Designing a nanobody against a ROXA-like winged helix domain

How can a nanobody grip a surface that is both greasy and acidic? The target, a ROXA-like winged helix domain-containing protein from a Pseudomonadota bacterium, offers nonpolar L52, I56, L64 and I68 on helices, aromatic Y71 and F78, and carboxylates at E4, D53 and D61. A binder must cover the hydrocarbon without stranding charges or backbone groups away from water. All structures and binding changes here are computed predictions, not observations.

Target: MLAEAGVLNRHPASRFAFAKNSENTLLFIDGEDYEVGAEFAKALCRQRQIDLDALIEIADDDELQFIIELYNQGKIYFES

Starting nanobody: QVQLVESGGGLVQAGASLRLSCAASGSTSNVFVLAMGWYRQAPGKQRELVAAINIIGRYINYADSVKGRFTISRDRAKNMVYLQMNSLKPEDTAVYYCNFRGLVNRREEESWGQGTQVTVSS

Backbone model:
């Protein structure tokens, strides 16, 4: 009955991309840019369905809070 | 919408142990758990945190008054959270409530159980 999420999905209407410059990584979501870790950006951008446990393992605390913000904005959703 | 049911309370003597259980259920799926924990409220006092497992920040938090005596744990597969209470003292007497925080149905949800009474006699 209660099913805990195992997968993070990018919402199809939201555009995700990333780019590296000399020393940092910028994550672009729907025209806004965010400085994040390279592994976090890769995890979000290289697949549409992301293993949630794996993502949580690599994310820092700011990136975990960012996941909550993206969820609240409707840019991602979860699946069990 | 997430339902929480506590069990394991009772009357014990000081120095004894109890294990509280909290079963999480509901007709909800795709739940991202942010935190689960235990709070307690003694008569005439405000509800206070006892122990919490925080998925965000990846830490376990205990009230100072219970550190070293109480242990929180989670069985993710069974949707259970436990509070092992050792070396109980009369001041641990309270109603103990299970608490859930998570992302459910496109919003942040907080849920509480109905509580289980713990009474520690001298």
């Amino acid at each position: 009955m209660l099913a805990e999420a195992g997968v993070l999905n990018r919402h199809p209407a939201s555009r995700f991309a990333f780019a590296k410059n000399s020393e940092n990584t910028l994550l672009f979501i729907d025209g806004e840019d965010y400085e994040v870790g390279a592994e976090f950006a890769k995890a979000l951008c290289r697949q549409r369905q992301i293993d949630l446990d794996a993502l949580i393992e690599i994310a820092d605390d700011d990136e975990l809070q960012f996941i909550i913000e993206l969820y609240n904005q409707g840019k991602i959703y979860f699946e069990s | 919408q997430v339902q929480l049911v506590e069990s394991g309370g009772g009357l014990v003597q000081a120095g004894a142990s109890l294990r509280l259980s909290c079963a999480a259920s509901g007709s909800t799926s795709n739940v991202f758990v942010l935190a689960m924990g235990w709070y307690r409220q003694a008569p005439g006092k405000q509800r206070e945190l006892v122990a919490a497992i925080n998925i965000i920040g990846r830490y376990i938090n205990y009230a100072d008054s219970v550190k070293g005596r109480f242990t929180i744990s989670r069985d993710r597969a069974k949707n259970m959270v436990y509070l092992q209470m050792n070396s109980l003292k009369p001041e641990d007497t309270a109603v103990y409530y299970c608490n859930f925080r998570g992302l459910v149905n496109r919003r942040e949800e907080e849920s509480w159980g109905q509580g289980t009474q713990v009474t520690v006699s001298s």

Numbering runs sequentially along each chain, not by an antibody scheme. Mutations always belong to the binder, and each variant is compared with the reference, the best design so far.

Problem. What does S29A + L34Q do to the starting design?

Solution. The variant is expected to be a much weaker binder, and cannot be placed reliably on the target. In CDR1, S29 only grazes target A3 and S80, while L34 rests against target I68. A polar amide facing isoleucine is the likelier cost, though the mutations are not separated.

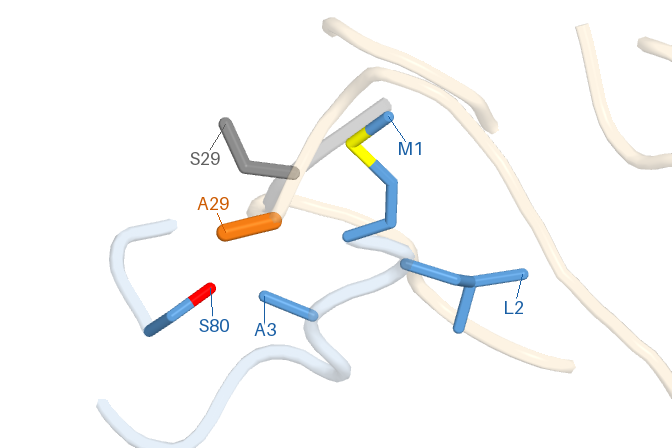
S29A, laid onto the earlier pose near target A3 and S80, with the old side chain gray, the new orange and target residues blue. These views use one predicted model apiece and draw its polar contacts as dashes; only those that persist from model to model count as bonds in the text.

Problem. How does N30P + R107Q fare?

Solution. It outperforms in silico and becomes the reference. In CDR1, N30 hydrogen-bonds to target A3 and S80. Proline gives up those bonds, keeps contact with target F78 and E79, and adds A5. Binder G26 and T28 also lose backbone bonds. In CDR3, R107 only brushes target Y71, whereas Q107 and V104 now make backbone hydrogen bonds to it. Proline may stiffen its loop and suit the nonpolar neighbours, but either mutation could supply the gain.

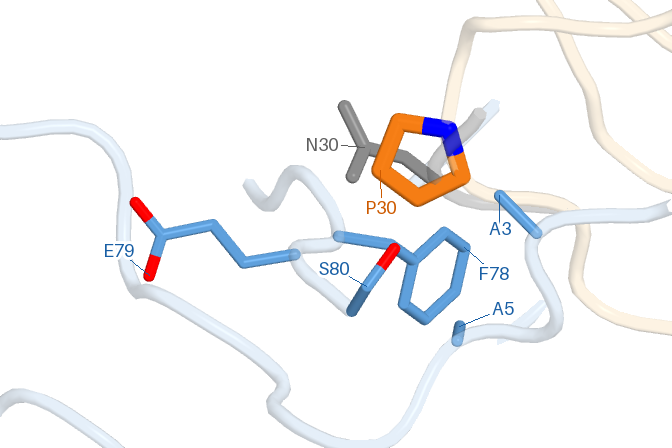
N30P beside target A3, A5, F78, E79 and S80.

Problem. What follows from T28V + I56S?

Solution. The predicted effect is strongly negative, with no trustworthy complex. T28 in CDR1 hardly reaches target A3, but the binder's I56 in CDR2 lies against target L64 and I68. A small, polar serine would plausibly cover that patch poorly.

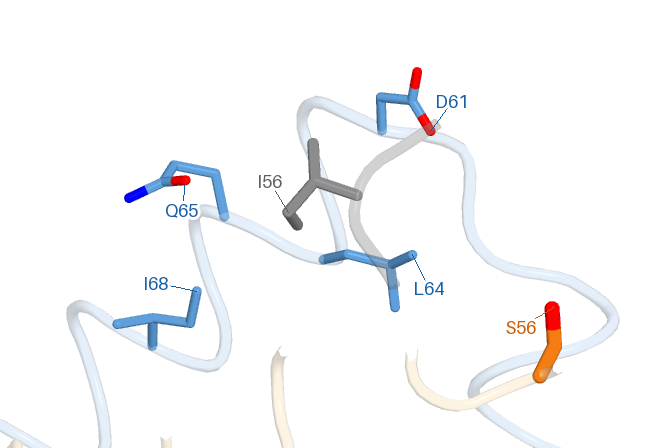
I56S, overlaid on the earlier pose, with target L64 and I68.

Problem. And I56V + Y59G + R106G?

Solution. This variant is expected to be a stronger binder and replaces the reference, so its mutations carry forward with N30P + R107Q. Valine stays nonpolar but only skims target D61, L64, Q65 and I68. Position 59 in CDR2 has no lasting contact before or after. G106 in CDR3 keeps arginine's backbone bond to target Y71, while Q107 loses its own. The contacts do not explain the gain; the glycines may let the loops settle more comfortably.

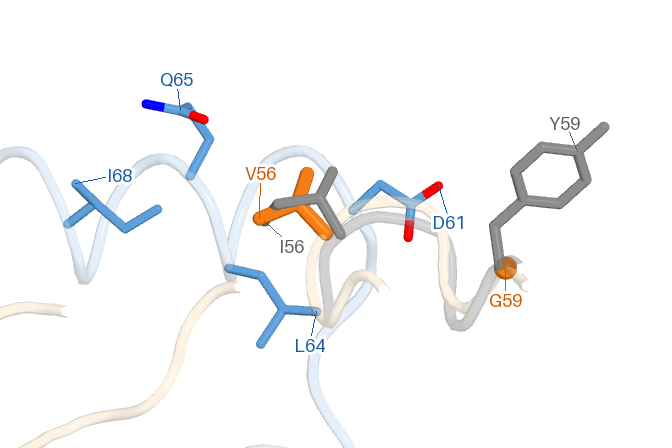
I56V and Y59G, with target D61, L64, Q65 and I68.

Problem. What happens with G26F + F32V?

Solution. It underperforms badly in silico, and its position on the target is uncertain. In CDR1, G26 sits at the fringe near target M1, while F32 nestles among target L52, I56 and F78. Valine probably underfills that space, and a ring replacing glycine could also distort the loop.

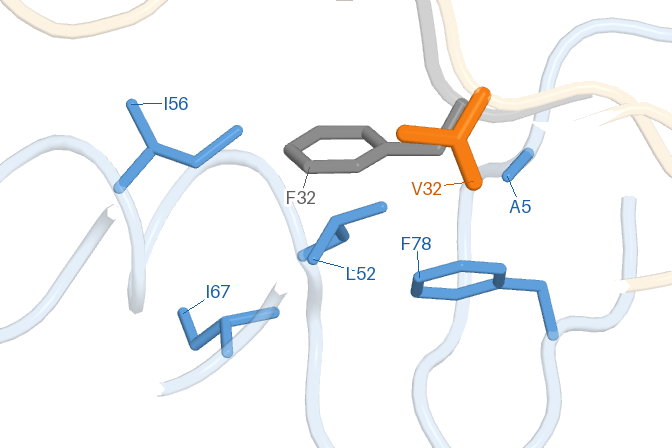
F32V, placed on the earlier pose, among target L52, I56 and F78.

Problem. What should we expect of S27L + S29G + G106A?

Solution. The combination is predicted to be very harmful, leaving no dependable binding geometry. S27 in CDR1 pairs its backbone with target A3, S29 lightly touches that residue, and G106 bonds through its backbone to target Y71. These contacts do not explain the loss, although altered loop shape might.

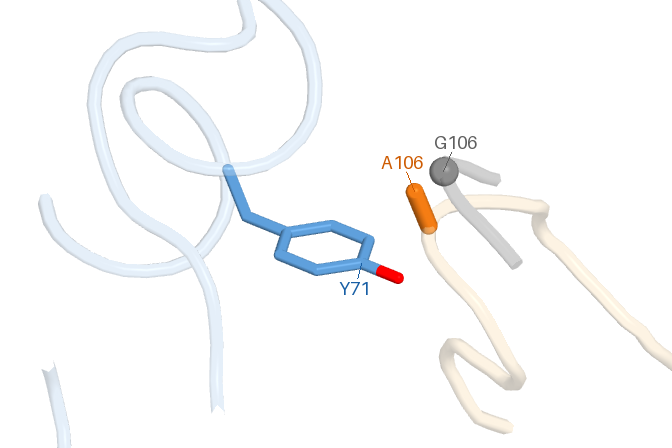
G106A, superimposed on the earlier pose, beside target Y71.

Problem. How does G26D + R58K compare?

Solution. Much weaker binding is predicted, without a credible arrangement. R58 in CDR2 hydrogen-bonds to the backbone of target I56 and A59 and forms a salt bridge with D61. Lysine keeps the charge but lacks arginine's broad spread of donors. D26, near target M1, also adds negative charge toward an acidic protein, so either could be responsible.

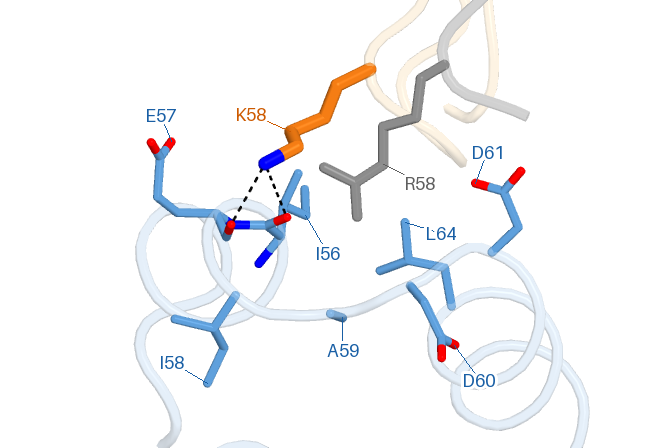
R58K near target I56, A59 and D61.

Problem. What comes of F32P + L103S + N105S?

Solution. The predicted effect is sharply negative, and no convincing complex emerges. F32 loses the ring that meets target L52, I56 and F78. In CDR3, L103 covers target I68, Y71 and F78, and N105 makes a backbone bond to Y71. Removing large nonpolar groups from both loops probably matters more than the change at 105.

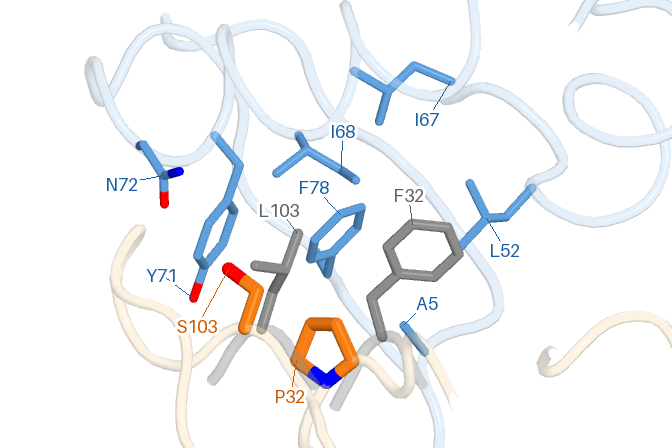
F32P and L103S, laid over the earlier pose, with target L52, I68, Y71 and F78.

Problem. What about F32L + R58S?

Solution. This is expected to be a far weaker binder, with its placement unresolved. Leucine is hydrophobic but lacks the flat face F32 offers near target F78. Serine has neither R58's reach to the target backbone nor its charge for D61. The pair cannot tell us whether leucine alone would do.

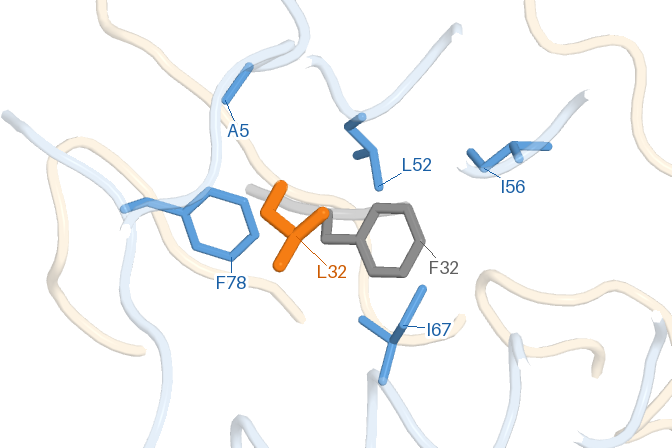
F32L among target L52, I56 and F78.

Problem. Where does F32I + I55W + L103G lead?

Solution. It underperforms severely in silico and finds no reliable fit. F32 and L103 both lose bulk beside target F78. In CDR2, I55 leans on target I56, where tryptophan may be too large. Hollows and crowding are both plausible causes.

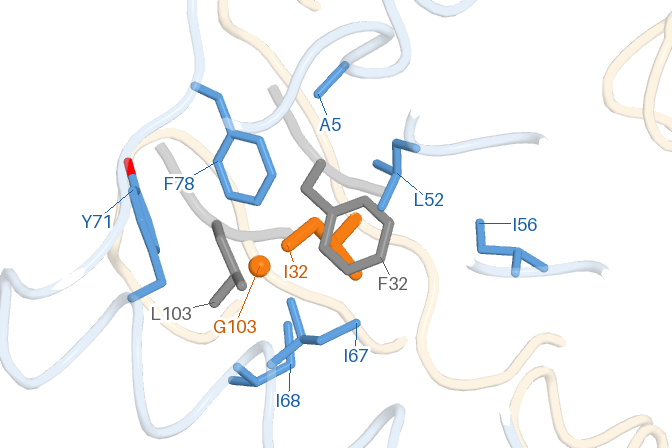
F32I and L103G, with target L52, I56, I68, Y71 and F78.

Problem. What is the effect of S27Y + S29Y + V56N?

Solution. These mutations are predicted to be highly harmful together, and the complex is ill-defined. The tyrosines may crowd the CDR1 stretch that runs along target A3. Asparagine, like serine earlier, puts a polar group at position 56 near target L64 and I68.

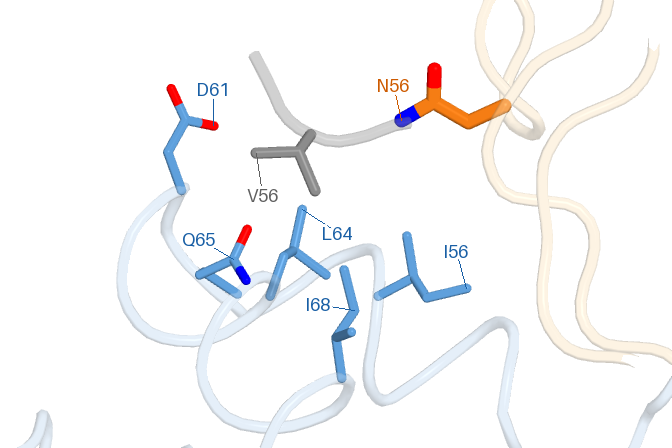
V56N, set onto the earlier pose, near target D61, L64, Q65 and I68.

Problem. How does F32I + V56L + G57Y perform?

Solution. Predicted binding falls steeply, with no secure placement. Isoleucine again replaces the ring among target L52, I56 and F78, and leucine enlarges the lightly engaged position 56. G57 in CDR2 makes a backbone hydrogen bond to target D61, and tyrosine may disfavor the turn that allows it.

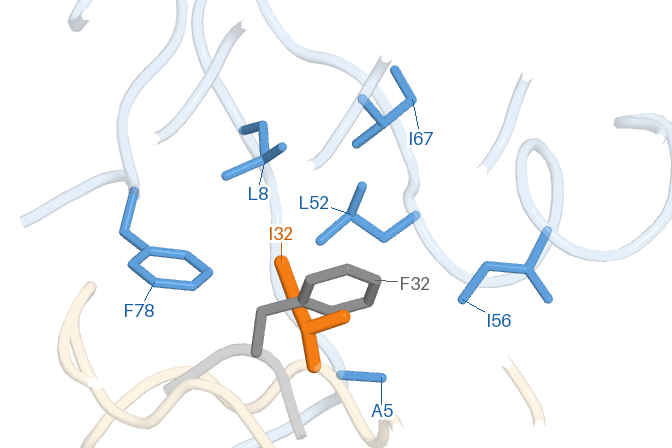
F32I with target L52, I56 and F78.

Problem. What does L34I + G57P + L103I bring?

Solution. It underperforms greatly in silico, though here the new contacts can be read. I34 still meets target I68. P57 touches target D61 but, lacking a backbone NH, loses the hydrogen bond. I103 keeps target I68 and Y71 but misses F78, and binder V104 and N105 lose their bonds to Y71. New contacts, F32 with target I68 and V56 with target L64, apparently do not compensate. Even a leucine isomer may shift a loop, although proline could equally be at fault.

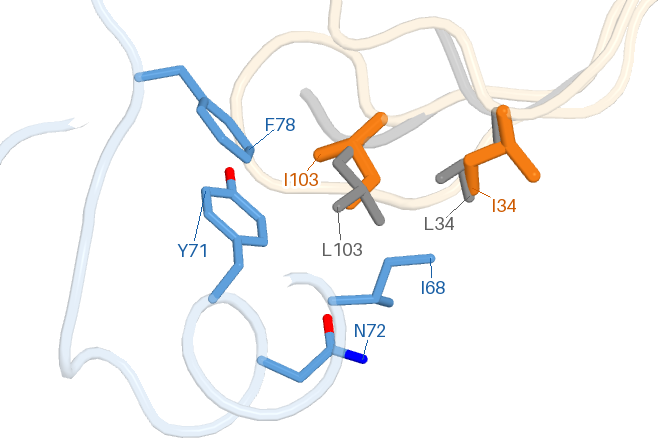
L103I and L34I beside target I68, Y71 and F78.

Problem. What results from S29M + P30Y?

Solution. A much weaker binder is expected, with no believable docking. S29 is marginal to target A3, while P30 fits against target A5, F78 and E79. Both replacements are bulkier, and tyrosine removes proline's backbone restraint, so CDR1 may no longer seat well.

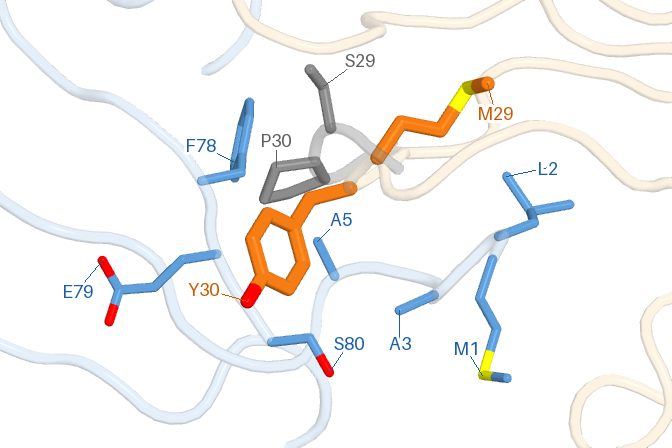
P30Y and S29M near target A3, A5, F78 and E79.

Problem. How should we judge F32N + V33R + R58E?

Solution. The predicted effect is heavily negative, and the binding mode is unclear. Asparagine brings polarity to the hydrophobic site around target L52 and F78, and glutamate should repel target D61. V33 in CDR1 contacts target E4; arginine might pair with that acid, but any benefit is hidden.

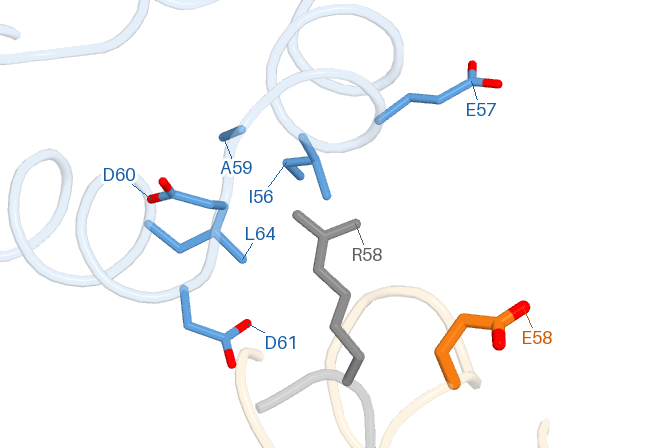
R58E, mapped onto the earlier pose, near target I56, A59 and D61.

Problem. What happens with V31T + I55P + R58Y?

Solution. The set is predicted to be very harmful, giving no well-supported complex. V31 in CDR1 touches target L2 and pairs its backbone with A3 and A5; threonine keeps the shape but adds polarity. Proline may bend CDR2 where I55 meets target I56, and tyrosine cannot replace R58's salt bridge with target D61.

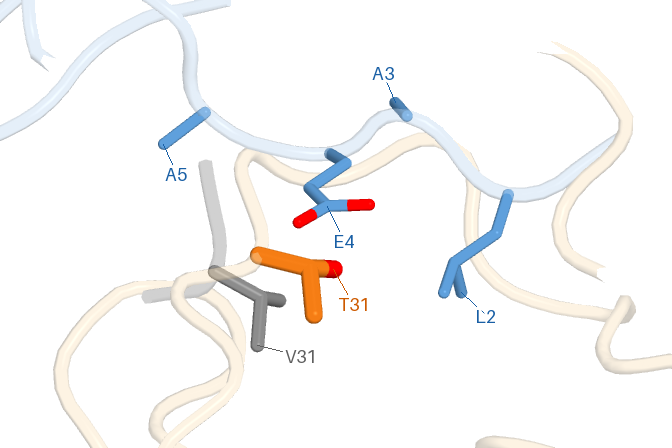
V31T along target L2, A3, E4 and A5.

The best design overall carries N30P + I56V + Y59G + R106G + R107Q. It is expected to be a far stronger binder than the start, with moderate confidence in its modelled interface.

Final nanobody: QVQLVESGGGLVQAGASLRLSCAASGSTSPVFVLAMGWYRQAPGKQRELVAAINIVGRGINYADSVKGRFTISRDRAKNMVYLQMNSLKPEDTAVYYCNFRGLVNGQEEESWGQGTQVTVSS

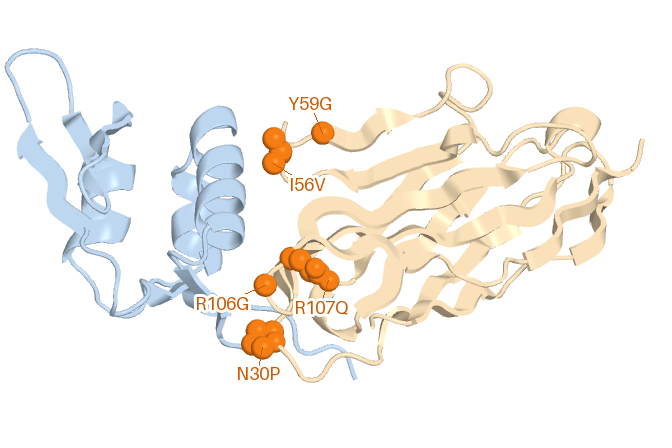
The whole final complex, target pale blue and binder pale orange, with side chains that differ from the start as orange spheres.

What does this target want? Since mutations always come in groups, each preference is an inference. The predictions favor a hydrophobic centre: the binder's aromatic F32 against target L52, I56 and F78, L103 against target I68, Y71 and F78, and nonpolar L34 and I55 alongside. Proline suits binder position 30, and a modest nonpolar residue suits 56.

Around that centre, they favor arginines facing acids: binder R58 with target D61, and the untested framework residues R74 with target E4 and R76 with target E4 and D53. They also favor preserving backbone hydrogen bonds, from binder S27 and V31 to the target's N-terminal loop, G57 to target D61, and V104 through G106 to target Y71. They argue against shrinking the hydrophobic anchors or making them polar, replacing R58 or G57, and adding bulk at binder positions 26 to 30.